A binder for this site on a type II toxin-antitoxin death-on-curing family toxin from Paracoccaceae faced two kinds of chemistry at once. The toxin's helices and adjoining loops displayed aliphatic and aromatic side chains, with charged groups close by, so covering the nonpolar surface also meant accommodating groups that are costly to strip of water.

The target sequence: MILPDAATLRIFHDAQLKRFGGAPGLRDPGLLEAAVGRVHSALAYVEMDAVEAAAMLCHAVLKNHAFVDGNKRTAYGALVMVLAGNGLRLKAGDMEIADMILTAAGSQDGHDVIADWLRPRVDAR

The starting design, a 118-residue nanobody: QVQLQESGGGLVQPGGSLRLSCAASGSDFIIFATGWYRQVPGKERELVATIMGDSRKNFADSARGRFTISRGNAKNTVYLQMNNLKPEDTAVYYCWSLIFDVSLTETWGQGTQVTVSS

Computed backbone of the complex, before any changes:
Amino acid sequence: MILPDAATLRIFHDAQLKRFGGAPGLRDPGLLEAAVGRVHSALAYVEMDAVEAAAMLCHAVLKNHAFVDGNKRTAYGALVMVLAGNGLRLKAGDMEIADMILTAAGSQDGHDVIADWLRPRVDAR
Amino acid sequence: QVQLQESGGGLVQPGGSLRLSCAASGSDFIIFATGWYRQVPGKERELVATIMGDSRKNFADSARGRFTISRGNAKNTVYLQMNNLKPEDTAVYYCWSLIFDVSLTETWGQGTQVTVSS
Repeated sequence: MILPDAATLRIFHDAQLKRFGGAPGLRDPGLLEAAVGRVHSALAYVEMDAVEAAAMLCHAVLKNHAFVDGNKRTAYGALVMVLAGNGLRLKAGDMEIADMILTAAGSQDGHDVIADWLRPRVDAR
Repeated sequence: QVQLQESGGGLVQPGGSLRLSCAASGSDFIIFATGWYRQVPGKERELVATIMGDSRKNFADSARGRFTISRGNAKNTVYLQMNNLKPEDTAVYYCWSLIFDVSLTETWGQGTQVTVSS
């Protein structure tokens, strides 16, 4: 299982803000490290597949809200990086993905709802 | 538009070695992951190895212990060192990258043939 680290997510965050706007800044570096650390800790103690890992990282980035702006876009990037790095692709339209991310950001549901959304929309490369 | 160019394929005897290269070119892009896939005609493409932007690596079971993946000094070139090659490694090898230019997208090379035969 391969995951992006906090530095990789910060590079992506900064790049997409530079191109598409938003207030820059990492409000709390510890919250970003905690989001990544949560998934690494879970992998050490439970068996989970790349879909579940992608959902967990996406959810952690959304909920920890470590950046001033661009947390949703970064959470999506994290999800794609986990899937792609582990040989999977997401088959969904941009509007469908945006709706899922927005719903998850405003929900009190756990990462399992994101994983359930992903499973029928993910296949091998 | 980012393009990937593979090189280093060829014919080799069992037990031999090959080094594949994947060079990315274009303007205003960032690579977040690069990998190697292979495909035997009539079969699905399968993952061989990936390397993340932080140099963490993942290997398929068939490649583990025999292949290594590394990034060149310029970070736009990735190498697959294949050792102790077997006839079962015969395939077209494709370079793949996850790239950000205006969006987060995937790009594939055109492939390079590796043939392991006596």

Numbering runs sequentially along each chain and follows no antibody scheme. All structures and outcomes came from comparing computed models, and none was measured. Each variant was built on the best design so far, here called the working design.

## Variant 1: I30N

In short, I30N was predicted to bind far worse. In CDR1 of the binder, I30 had rested against target I11, one branched hydrocarbon on another. Asparagine is similar in size but ends in an amide that needs hydrogen-bond partners, which an isoleucine side chain cannot supply. That mismatch was a plausible cause, although the model could not place the variant reliably enough to show its contacts.

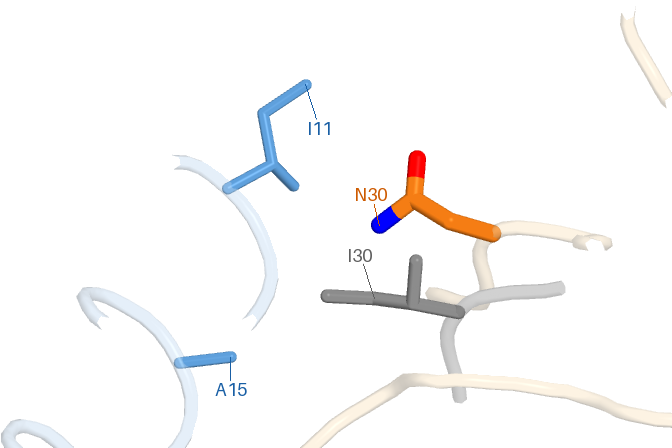
The I30N edit beside target I11 and A15, with the old side chain in gray, the new one in orange and target residues in blue. These views use one predicted model apiece and draw its polar contacts as dashes; the discussion ignores those that don't recur across predictions.

## Variant 2: L104I

Predicted binding after L104I was far worse than that of the working design. The CDR3 leucine had lain against target F12 and V80, and no dependable complex emerged with its isomer. Isoleucine is just as nonpolar but branches nearer the backbone, so shape may have mattered here as well as hydrophobicity.

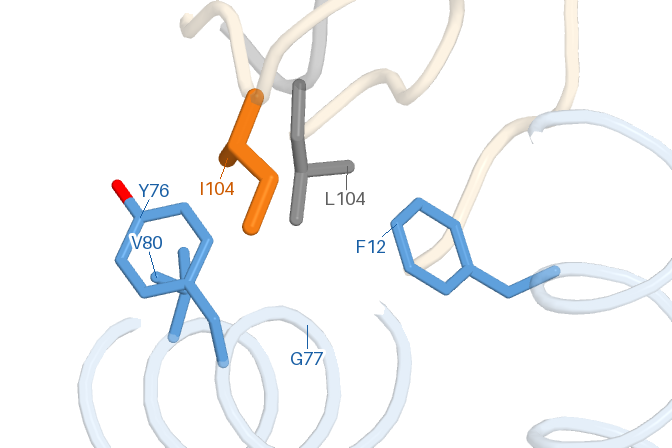
L104I laid onto the earlier design's pose, with target F12, Y76, G77 and V80.

## Variant 3: F32W

With F32W, modelled binding fell sharply. The binder's F32, in CDR1, had nestled among target T8, I11, F12 and M81, a largely nonpolar helical patch. Tryptophan kept the aromatic character but added a fused ring, perhaps more than the space allowed. Its own contacts remained uncertain.

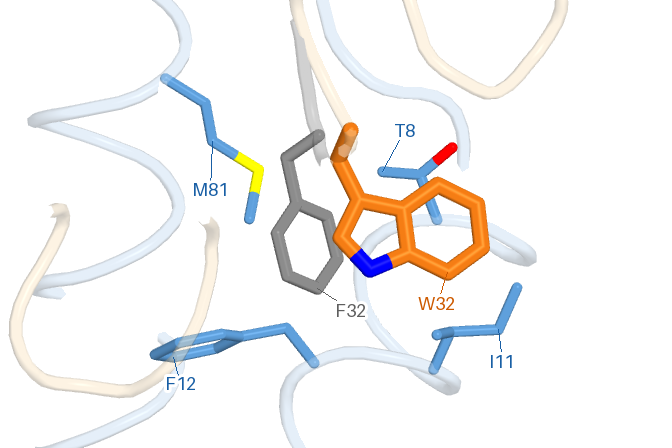
F32W superimposed on the earlier design's pose, among target T8, I11, F12 and M81.

## Variant 4: F32I

Next came F32I, and expected affinity for the target worsened greatly. Isoleucine preserved the hydrocarbon character of the position, but a short, branched chain probably could not span the patch from target T8 to M81 as the flat ring had. The prediction offered no trustworthy arrangement in which to check this.

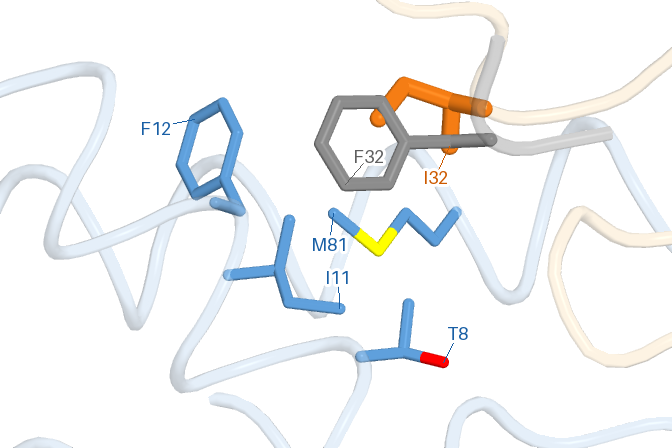
F32I with target T8, I11, F12 and M81.

## Variant 5: D101W

Built from the working design, the D101W variant was predicted to be much the weaker binder. D101 in CDR3 had only grazed target R19, and the variant could not be positioned with confidence. Losing a negative charge near an arginine, or adding bulk to the loop, might have contributed, but so slight a contact did not explain so large a loss.

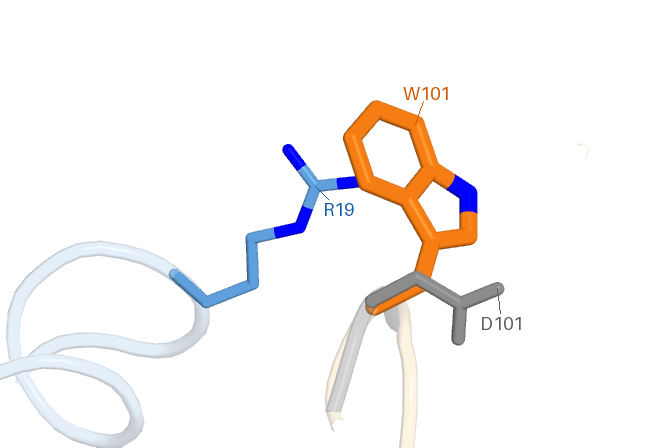
D101W beside target R19.

## Variant 6: F32R

The forecast for F32R was much poorer binding. The edit put a charged guanidinium group on the side chain that had faced target I11, F12 and M81. No credible binding geometry resulted, presumably in part because those nonpolar neighbours offered little to replace the water around the charge.

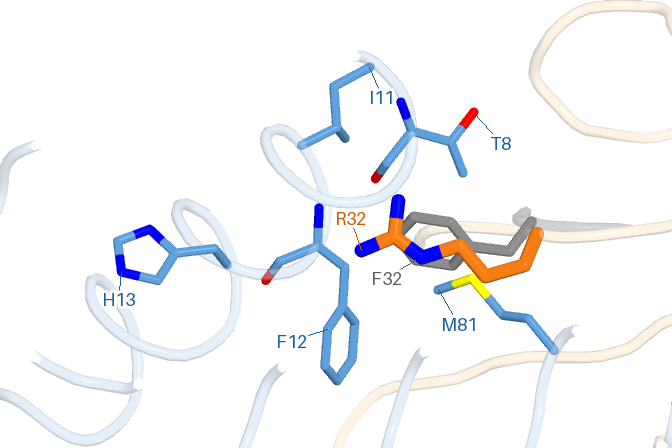
F32R laid onto the earlier design's pose, with target T8, I11, F12, H13 and M81.

## Variant 7: F100V

After F100V, computed binding was far below that of the working design. The binder's F100, in CDR3, had covered a broad stretch of target helix, meeting F12, A15, Q16, R19 and F20. Valine was probably too short to reach along this surface, and it had no ring to set against the target's phenylalanines. The variant's placement was left unresolved.

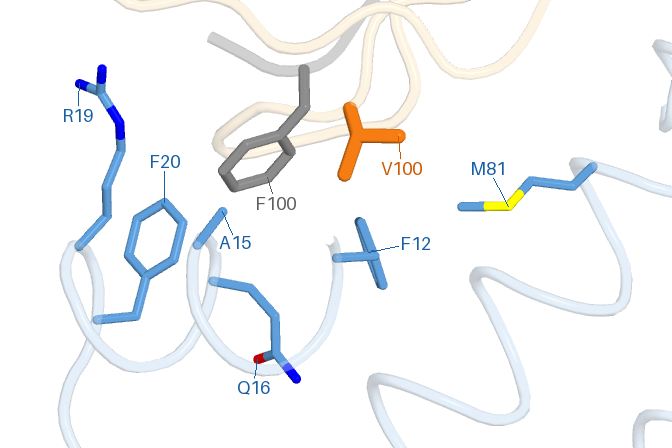
F100V overlaid on the earlier design's pose, with target F12, A15, Q16, R19, F20 and M81.

## Variant 8: D28P

Predicted binding dropped steeply with D28P. This CDR1 aspartate had made only glancing contact with target R19, too little to account for the result. Proline removes the charge and the backbone NH while restricting the loop's conformation, but without a reliable model of the complex these effects could not be separated.

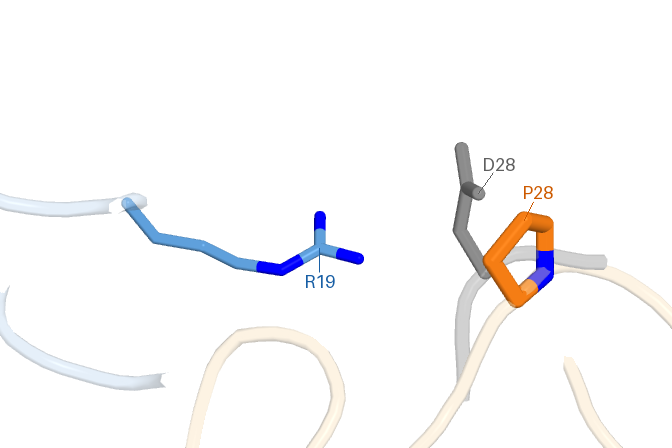
D28P laid onto the earlier design's pose, near target R19.

## Variant 9: F32D

When F32D was tried, modelled affinity worsened severely. A short carboxylate replaced the ring that had touched target T8, I11, F12 and M81, and no convincing complex was found. The likely penalty combined lost packing with the cost of holding a charge against nonpolar surface.

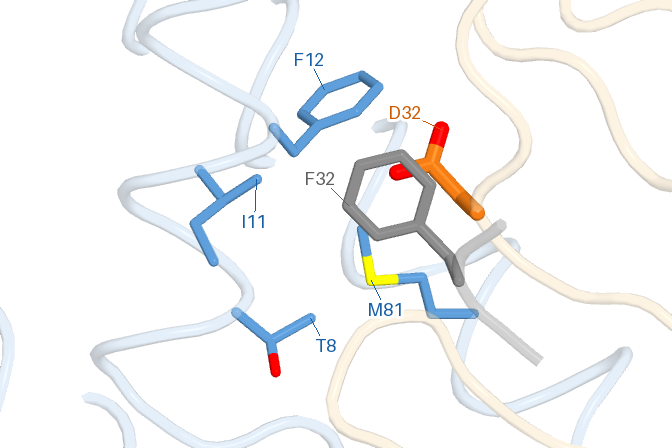
F32D among target T8, I11, F12 and M81.

## Variant 10: I30F

The I30F variant was computed to be a far weaker binder than the working design, which was still the starting sequence. Phenylalanine offered more nonpolar surface than the isoleucine that had leaned on target I11, yet the binder's position became uncertain. Taken with I30N, this suggested that the spot suited a compact aliphatic group.

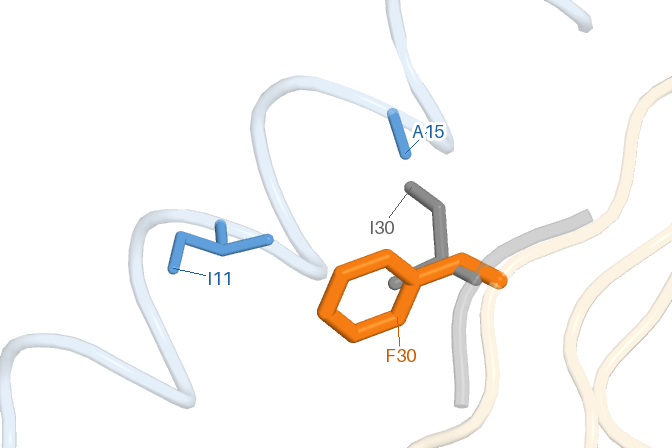
I30F beside target I11 and A15.

## Variant 11: N58L

In short, N58L was predicted to bind far better. The CDR2 asparagine had touched target I2; leucine kept that contact and also reached target N86. A hydrocarbon was probably a better neighbour for I2 than an amide had been.

Elsewhere, binder D54 lost its contact with target D5, possibly easing repulsion between like charges, and binder R56 gave up hydrogen bonds to target H40 and the backbone of target L3. The gain therefore need not have come from local packing alone. N58L was carried forward into the working design.

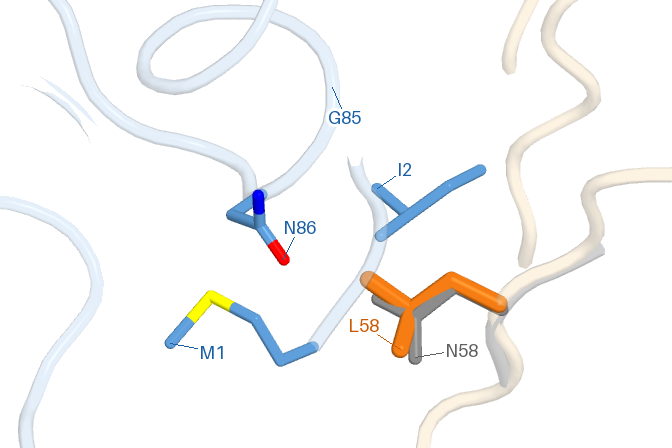
N58L with target M1, I2, G85 and N86.

## Variant 12: V102D

Expected binding after V102D was better than that of the working design. The CDR3 valine had merely brushed target R19 and F20, whereas aspartate formed a salt bridge with R19. The edit apparently exchanged a little-used nonpolar group for a complementary charge, and it joined N58L in the working design.

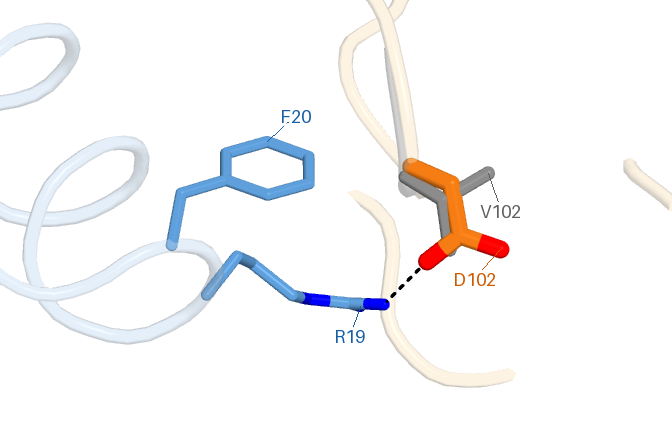
V102D beside target R19 and F20.

## Variant 13: F32I on the updated design

With F32I, now made alongside N58L and V102D, modelled binding went down. Isoleucine still met target F12 and M81 but no longer reached T8 or I11, consistent with a need for the ring's breadth. Binder R56 also lost its packing and a salt bridge that it had by then formed with target D5.

New contacts from binder I30 to target A15 and binder T50 to target I2, plus a hydrogen bond from R56 to target H40, evidently did not compensate. The loss was milder than in variant 4, perhaps because the updated interface was more tolerant, but the edit was dropped.

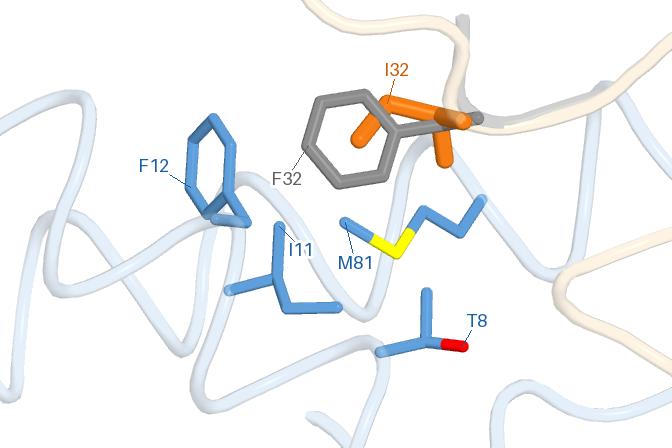
The F32I edit among target T8, I11, F12 and M81.

## Variant 14: F32H

F32H followed, and predicted affinity worsened greatly. Histidine retained a flat ring where phenylalanine had met target T8, I11, F12 and M81, but the model settled on no dependable arrangement. Imidazole is smaller and much more polar than a phenyl group, so aromaticity alone appeared insufficient.

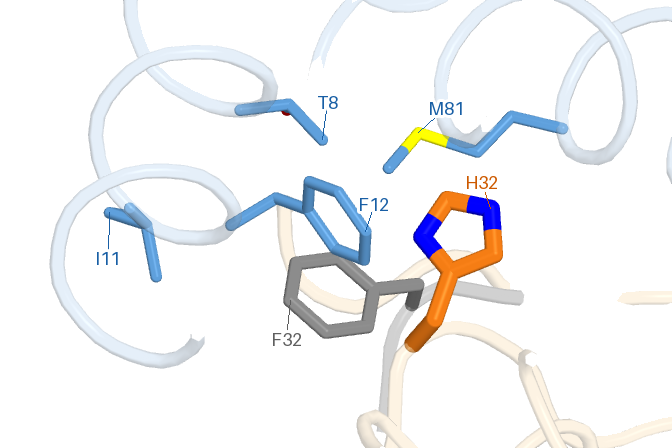
F32H with target T8, I11, F12 and M81.

## Variant 15: D102Y

Built from the working design, the D102Y variant was predicted to be the weaker binder. Tyrosine lay against target R19, but the aspartate's salt bridge was gone. Although aromatic rings often pair well with arginine, both tyrosine and valine fared worse here than aspartate, which pointed to charge as the useful property. D102 was kept.

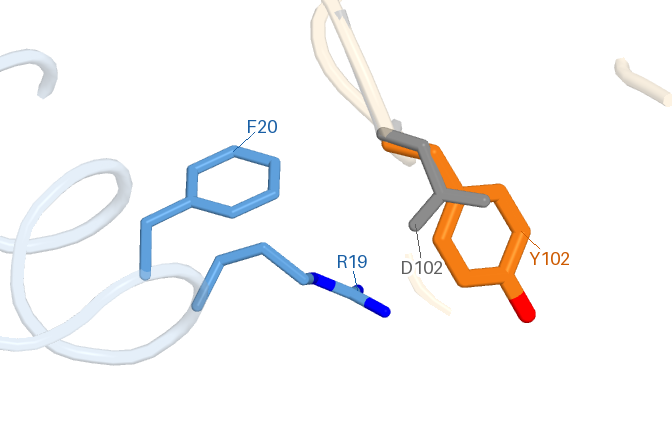
D102Y beside target R19 and F20.

## The resulting design and the site's preferences

The best design overall was variant 12, which carried N58L and V102D and was predicted to bind far better than the start, through a confidently modelled interface.

Its sequence: QVQLQESGGGLVQPGGSLRLSCAASGSDFIIFATGWYRQVPGKERELVATIMGDSRKLFADSARGRFTISRGNAKNTVYLQMNNLKPEDTAVYYCWSLIFDDSLTETWGQGTQVTVSS

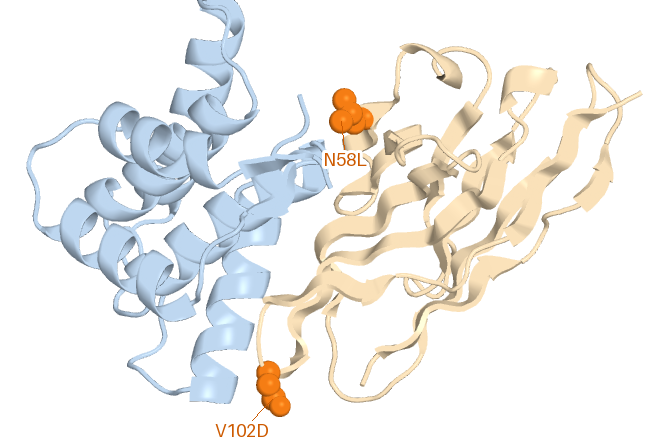
The whole final complex, with the target in pale blue, the binder in pale orange and the edited side chains L58 and D102 as orange spheres.

The predictions favored a closely fitted nonpolar centre on the binder: phenylalanine at 32 across target I11, F12 and M81, phenylalanine at 100 along the helix from F12 to F20, isoleucine at 30 against I11, and leucine at 104 against F12 and V80. Around it, they favored leucine at 58 beside target I2 and N86, and aspartate at 102 opposite target R19.

Other modelled contacts were never tested by an edit. Binder M52, W96 and L98 added packing, while binder R56 and E106 formed salt bridges with target D5 and R125, respectively.

The predictions disfavored charge, polarity or a change of size at 32, a small side chain at 100, an amide or phenyl ring at 30, shifted branching at 104 and loss of the charge at 102. Proline at 28 and tryptophan at 101 also fared badly, for less evident reasons. For this target, the favored course was to preserve the shapes at the centre and match the surrounding side chains to their neighbours, hydrocarbon to hydrocarbon and carboxylate to arginine.